# Substitutions in an antibody Fv against a bacterial four-helix bundle

The starting design was an antibody Fv modelled against a bacterial four-helix bundle protein, where it sat mainly along the C-terminal helix. All structures and changes in binding described here were computed, not measured.

Target sequence: MNVKTFKDLIVWQKAHKLTLEIYKATKIFPKEEKFGIVSQIRRSSSAIPTNIVEGFKRRTTRDYLHFINIADASLEETKYLLLLAHDLGYLKDKEYKELLCDYEEISRMIGVLEKSLKHRL

Starting design: VH: QVQLVQSGAEVKKPGASVKVSCKGSGYTFTDYEMHWVRQAPGQRLEWIGEILAAFDNKYYNQKFKGRVTLTVDISASTAYMELSSLRSEDTAVYYCARAEFDDDAILLVDVWGQGTLVTVSS VL: DVVMTQSPLSLPVTPGEPASISCRSSQSRPGSNANKKLNWYLQKPGQSPQLLIYGGSNRFSGVPDRFSGSGSGTDFTLKISRVEAEDVGVYYCMQTPEDTSTFGQGTKVEIK

This is the structural model for those sequences.
């Protein structure tokens, strides 16, 4: 008897790993950003895998698509906050480019699922 | 160049299982769906199912309910179709086919594998 | 449980003349986007299928403009304005009305 959980989803594994990387990278941000960009990016980055989990258990295509749309929006917010952190000098070029590339990979995975679900409505 | 290369022909007895592989190259495997389609001799194309690997999002033709399993190995860029409890009427050429969606969510099944002949005989 | 019905099932043609293939869906309540879920394929002798038309009327890359698709609701048509010898093969419509995809029976186009 097999039980499939959200932990088996490749997209979730990648999003969770990136959330952990965001928490690690933001540890060295300026203290005055604790309730600023640190709080914002930790919330938006963790919202991605959270909403994938929420959608995973939904019964209807429309409900599933709703949560995937929220994950997509949170990913775009995270990408903007990465750009902001980089422009403020909190992220080095290499760190920024690597994180962005990894988020773009997830963005493409989410995009194809969104279109697949829309196709079925 | 985009290619789908399938495993070789198989001969099976009734009641056995078969697992056909489909290795994709020249594209990012997780950006696309994989569809499976078969064609019995002289018959129409018949859709078996589809899988989107990153989300484990799968759909199956009800005709095969309980007998077909679609899986992927993302690290190997390979999709698998397993059909169990084989019958003589399962004799067919089995195709994998890559699919994408355009900006309006319109499905395009654009690249097909070469086909795998599965023969079920006593 | 959607059934796609093609006609004719066999279509002998003379090169240079037009050909028309119809496809009808048994879907009782097609949405306004039914044509967006309808594709056409050609399977030439001894080959894998190849995409011709997607979304009812969009020609896939590299497909000659003598091929055109039309229709809505439950009735769809593939037209070949001037058949060439290379157009022989079996033409299939396919629709994805819900969680499944379904092919028509195929229309064999051959030179007479």

Binder residues are marked HC (heavy chain) or LC (light chain) and numbered sequentially along each chain. Residues without a chain label belong to the target.

In CDR-H2, HC L52 and HC F55 covered a hydrophobic patch that included M109, V112 and L113. In CDR-H3, HC F101 lay against K115, S116 and H119. HC D31, HC D103 and HC E50 formed salt bridges with R108, K115 and R120, respectively, while the light chain met the end of the helix. Each design below was compared with the template from which it was made, meaning the best design up to that point.

## Design 1: HC T30S + HC K58R

HC T30 in CDR-H1 rested against M109, whereas HC K58 in CDR-H2 had no consistent target partner. Our calculations indicated that HC T30S + HC K58R disfavored complex formation.

The serine only grazed M109, and the arginine made marginal contact with M1 and V3. HC N57 also lost its packing against L113, and LC D99 its backbone hydrogen bond to R120. Removing the threonine methyl group may have cost hydrophobic contact, although neither substitution was tested alone. The template was retained.

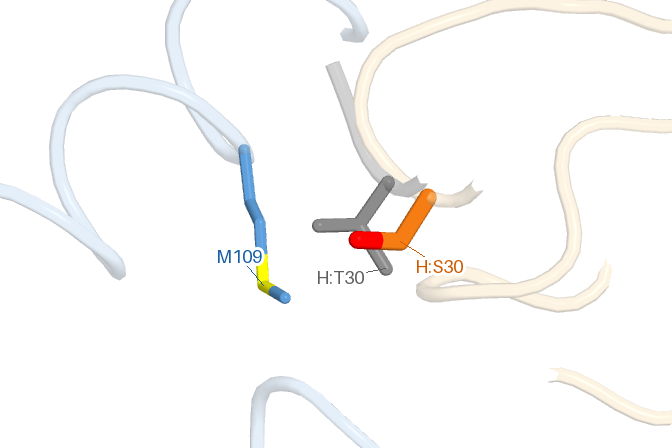
HC T30S beside target M109, with the old side chain in gray, the new one in orange and the target in blue. Throughout, dashed lines are the polar contacts of just the one model drawn; the text counts only contacts that most of the models share.

## Design 2: HC A54I + LC T100L

HC A54 contacted M109 and shared a backbone hydrogen bond with V11, while LC T100 in CDR-L3 brushed R120. In the HC A54I + LC T100L mutant, predicted target binding was diminished.

The isoleucine kept the alanine's interactions and added packing against I10 and V11, and the leucine remained at the fringe of R120. These contacts did not explain the decline, though either larger side chain could have strained its loop. Neither was kept.

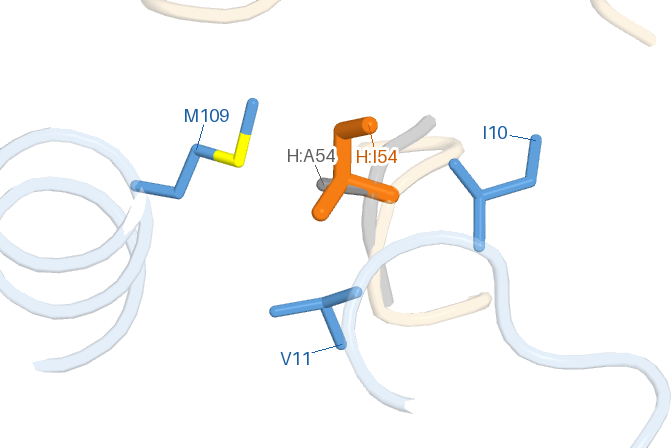
HC A54I with target I10, V11 and M109.

## Design 3: HC A105S

HC A105 in CDR-H3 lay against K115, K118 and H119, with its backbone hydrogen-bonded to H119. HC A105S was predicted to have essentially no effect on binding.

Serine reproduced these contacts, and its hydroxyl group apparently found no useful partner. The template kept alanine.

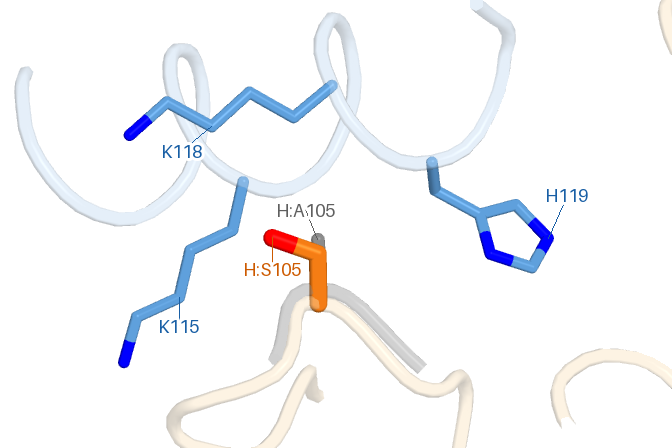
HC A105S with target K115, K118 and H119.

## Design 4: HC F29M

HC F29 in CDR-H1 made no lasting contact with the target. Following HC F29M, the target was predicted to be bound better than by the template.

Methionine did not engage the target either, so direct contacts offered no explanation. This position usually points into the antibody and supports CDR-H1, and a more flexible hydrophobic side chain may have let the loop settle more favorably. This design became the template.

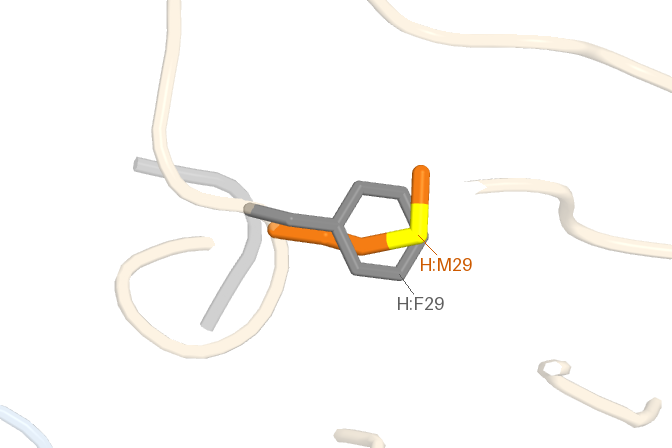
HC F29M, with no target residue near enough to be drawn.

## Design 5: LC E98L

LC E98 in CDR-L3 was hydrogen-bonded to R120 through its backbone. With LC E98L, the modelled binder held the target about as firmly as before.

Leucine preserved that bond, which plausibly explained why the acidic side chain was dispensable. Elsewhere, HC D56 came to rest against V3, and HC F55 lost contact with I52. The substitution was not carried forward.

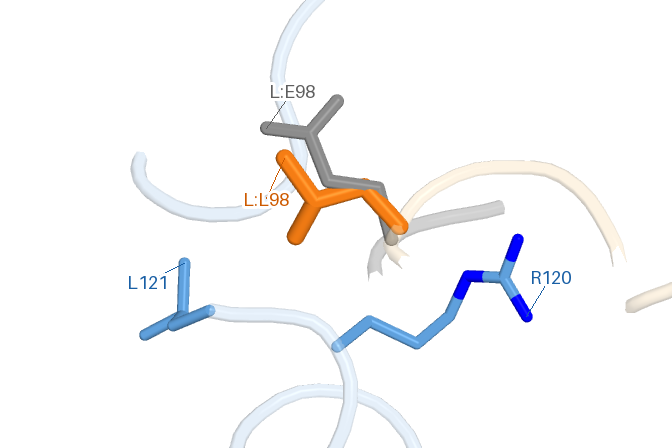
LC E98L with target R120 and L121.

## Design 6: HC T30H

HC T30 presented a small, partly polar side chain to M109. Our calculations indicated that HC T30H was roughly neutral toward complex formation.

Histidine also lay against M109. HC D56 gained contact with V3, while HC F55 parted from I52 and HC A105 from K118. The polar ring seemed to replace the threonine's packing without adding to it, and the template was unchanged.

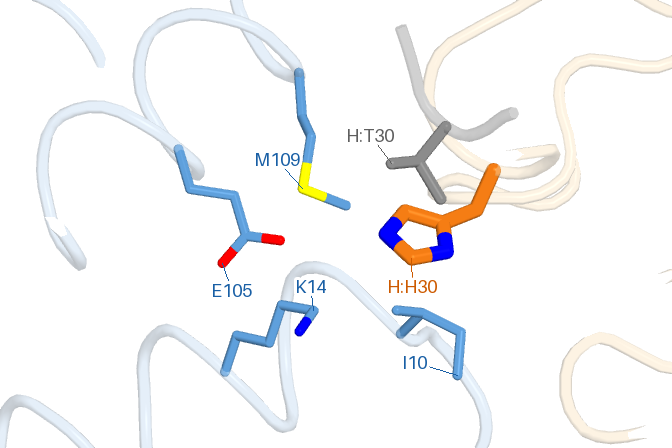
HC T30H with target I10, K14, E105 and M109.

## Design 7: HC I106N + LC P97F

HC I106 in CDR-H3 only skimmed H119, and LC P97 in CDR-L3 had no regular target contact. In the HC I106N + LC P97F mutant, computed target binding was enhanced.

The asparagine stayed at the edge of H119, but the backbone of LC F97 formed a hydrogen bond to R120, as did that of LC T100. LC T96 gained packing against R120 and LC E98 a hydrogen bond to T61, although HC F55 lost contact with I52. Replacing the rigid proline may have let CDR-L3 fit around the helix end, but the benefit could also have come from HC I106N. Both substitutions entered the template.

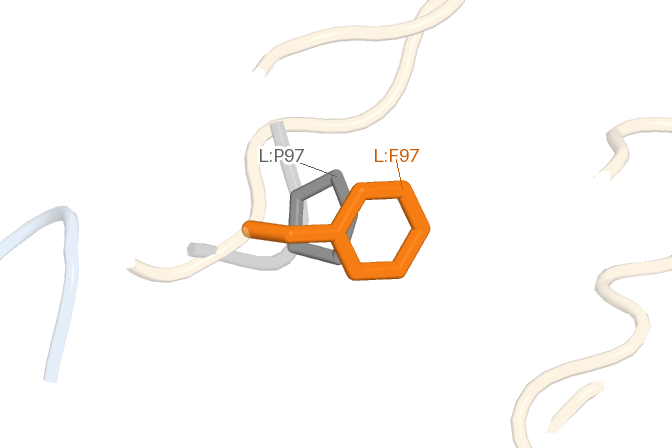
LC P97F, with no target residue close enough to appear.

## Design 8: HC A105Y

In the new template, HC A105 touched K115 and retained its backbone hydrogen bond to H119. HC A105Y had no appreciable effect on predicted binding.

Tyrosine extended the packing to K118 and H119 and hydrogen-bonded to K118, while LC T100 lost its backbone bond to R120. Contacts with a flexible, probably solvent-exposed lysine may have been worth little. Alanine was retained.

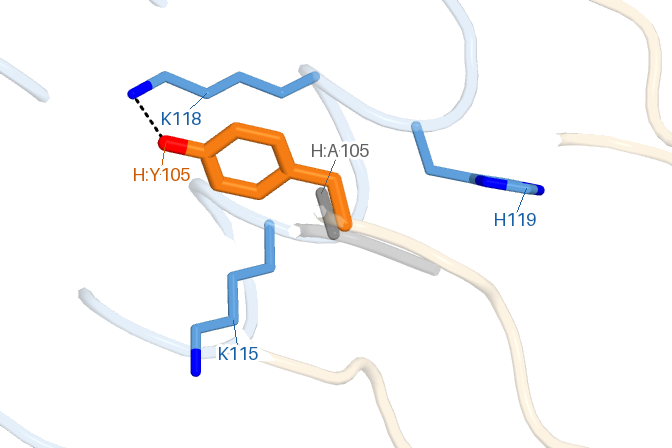
HC A105Y with target K115, K118 and H119.

## Design 9: HC Y59D + HC A105D

HC Y59 in CDR-H2 leaned against R120, and HC A105 met K115 and H119. Following HC Y59D + HC A105D, the target was expected to be bound less well than by the template.

New salt bridges linked HC D59 and HC E33 to R120, and HC D105 to K115. However, R120 lost its packing with the tyrosine and LC T96 and its hydrogen bond with LC F97, and LC E98 lost its bond to T61. The ion pairs may not have repaid the cost of desolvating the carboxylates and removing an aromatic surface. The separate effects of the substitutions remained unknown, and both were dropped.

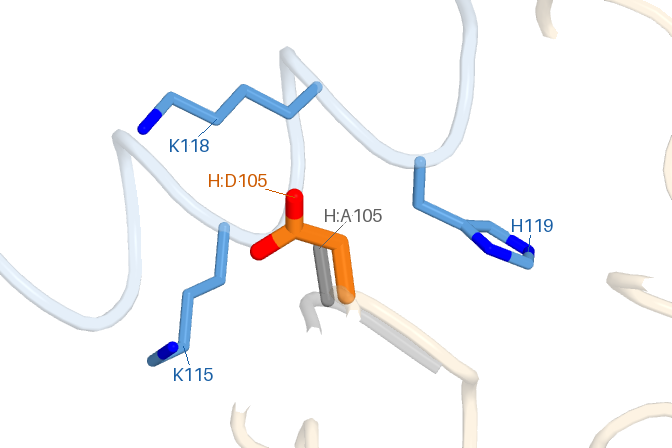
HC A105D with target K115, K118 and H119.

## Design 10: HC N57L

HC N57 in CDR-H2 sat against L113. With HC N57L, the binder was calculated to hold the target about as firmly as the template did.

Leucine made only glancing contacts with Y64, L113, S116 and L117, and the backbone bond from LC T100 to R120 disappeared. Greater hydrophobicity apparently brought no advantage without a close fit. The template kept asparagine.

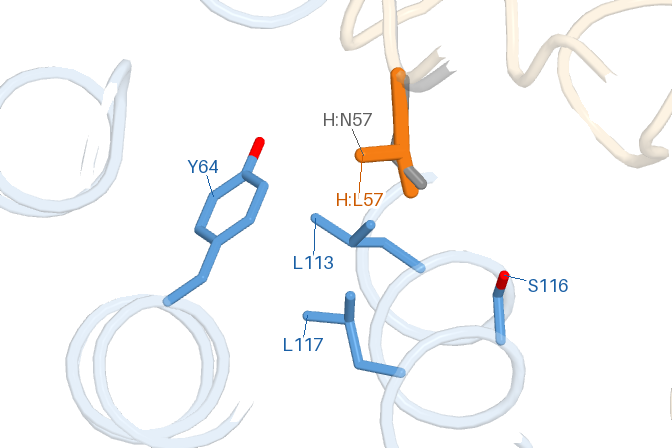
HC N57L with target Y64, L113, S116 and L117.

## Design 11: HC Y32H + LC T100S

HC Y32 in CDR-H1 had no stable target contact, while the backbone of LC T100 bonded to R120. Our calculations indicated that HC Y32H + LC T100S was about neutral toward complex formation.

The histidine lightly touched V112, and the serine stayed near R120 without the hydrogen bond. That bond had also vanished without evident penalty in designs 8 and 10, suggesting that it contributed little. Neither substitution was adopted.

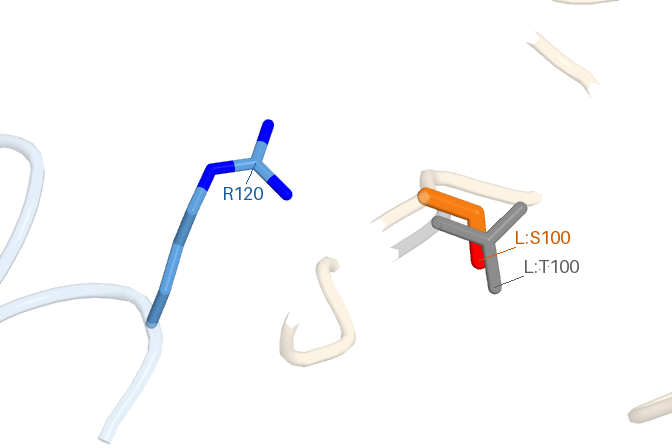
LC T100S with target R120.

## Design 12: HC F101Q

The ring of HC F101 spanned V112, K115, S116 and H119 along the helix. In the HC F101Q mutant, predicted target binding was diminished.

Glutamine still reached K115, S116 and H119 but no longer V112. HC D31 also lost its packing against R108, and HC A105 against K115. A flexible, polar amide was probably a poor replacement for a broad nonpolar ring, which may also have steadied neighboring contacts. Phenylalanine was retained.

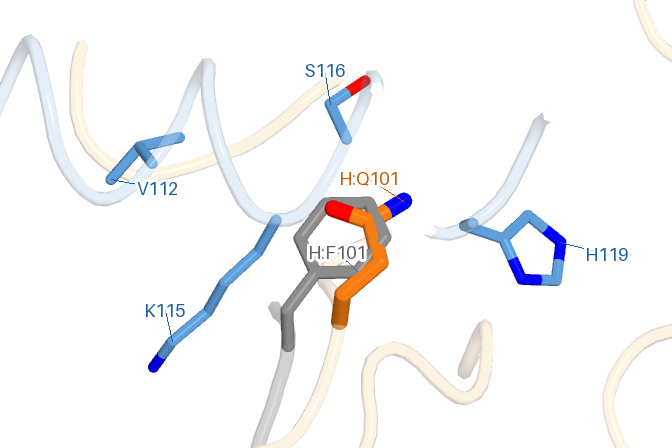
HC F101Q with target V112, K115, S116 and H119.

## Design 13: HC A105P

HC A105 contributed packing against K115 and a backbone hydrogen bond to H119. HC A105P left computed binding essentially unchanged.

Proline kept both interactions and added packing against K118 and H119, while hydrogen bonds from LC T96 to H119 and from LC T100 to R120 were lost. The similar results for alanine, serine, tyrosine and proline suggested that the size of an uncharged side chain mattered little here. The template stayed as it was.

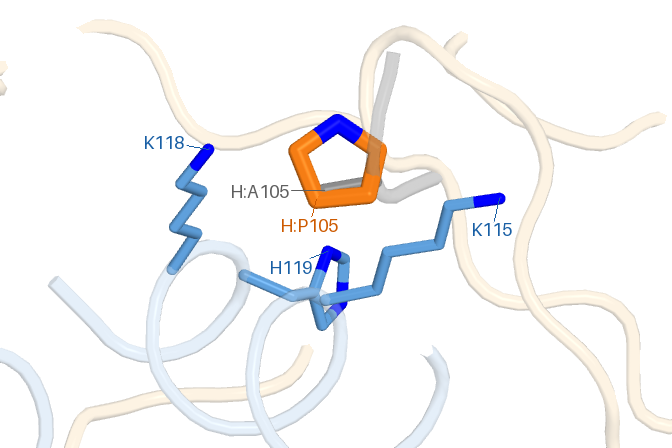
HC A105P with target K115, K118 and H119.

## Design 14: HC T30L

HC T30 still had M109 as its packing partner. Following HC T30L, the target was predicted to be bound better than by the template.

Leucine contacted both M109 and I10, and elsewhere LC E98 gained packing against T61. A longer aliphatic side chain probably bridged these hydrophobic residues in a way that serine, threonine and the more polar histidine did not. This design became the template.

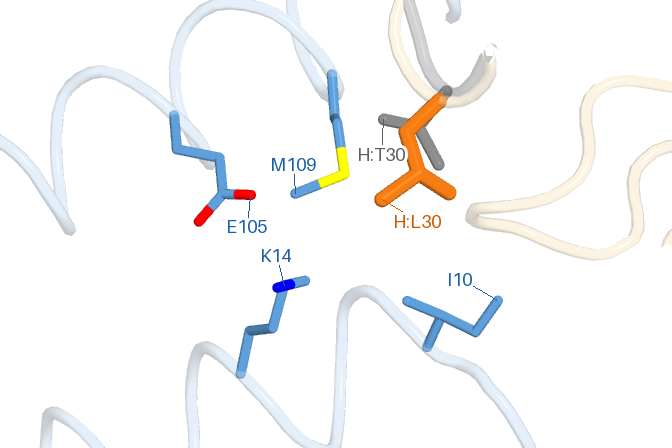
HC T30L with target I10, K14, E105 and M109.

## Design 15: LC F97L + LC E98Y

LC F97 and LC E98 both bonded to R120 through their backbones, and the glutamate also packed against and hydrogen-bonded to T61. With LC F97L + LC E98Y, the modelled binder held the target about as firmly as before.

The tyrosine kept the bond to R120 but not the T61 contacts, and the leucine had no persistent partner. LC T96 lost its packing against R120, and LC T100 its backbone bond. Tolerance of these losses suggested that the CDR-L3 contacts gained in design 7 did not by themselves explain that improvement. The template was retained.

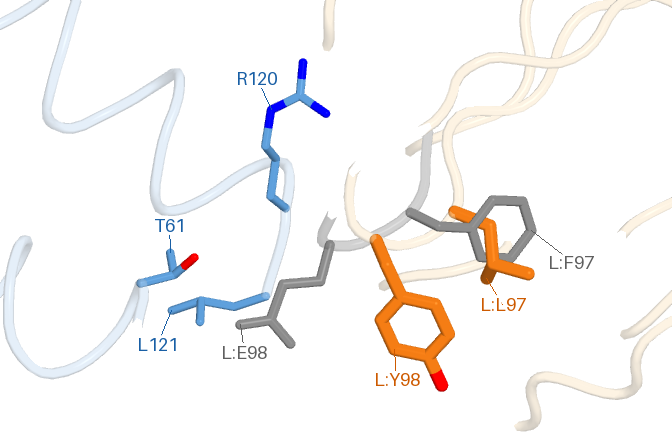
LC F97L + LC E98Y with target T61, R120 and L121.

## The final design

Design 14 ranked best overall, with predicted binding far better than that of the starting design. It carried HC F29M + HC T30L + HC I106N + LC P97F, and its interface was modelled with confidence.

Final design: VH: QVQLVQSGAEVKKPGASVKVSCKGSGYTMLDYEMHWVRQAPGQRLEWIGEILAAFDNKYYNQKFKGRVTLTVDISASTAYMELSSLRSEDTAVYYCARAEFDDDANLLVDVWGQGTLVTVSS VL: DVVMTQSPLSLPVTPGEPASISCRSSQSRPGSNANKKLNWYLQKPGQSPQLLIYGGSNRFSGVPDRFSGSGSGTDFTLKISRVEAEDVGVYYCMQTFEDTSTFGQGTKVEIK

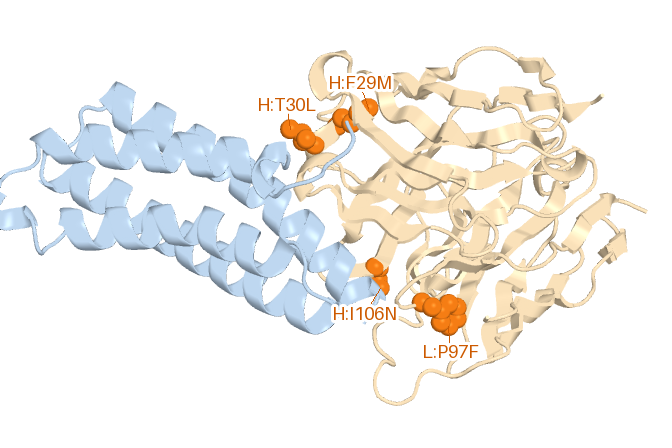
The final complex, with the target in pale blue, the binder in pale orange and the side chains that differ from the start as orange spheres.

## What this target wants from a binder

The predictions favored well-fitted nonpolar side chains along the target's C-terminal helix. The clearest cases were leucine at HC 30, against I10 and M109, and phenylalanine at HC 101, between V112 and H119. HC L52 and HC F55 covered the hydrophobic patch, and the acidic HC D31, HC E50 and HC D103 paired with R108, R120 and K115, although these positions were never varied. CDR-L3 held R120 largely through its backbone and tolerated several side-chain changes. The predictions also favored methionine at HC 29 and the pair HC I106N + LC P97F, possibly through effects on loop shape.

The calculations argued against glutamine at HC 101. Less certainly, because each came in a pair, they argued against shrinking HC 30, enlarging HC 54 or LC 100, and placing aspartates at HC 59 and HC 105. Extra bulk at HC 105 and leucine at HC 57 brought no predicted gain, so new contacts or greater hydrophobicity alone were not enough.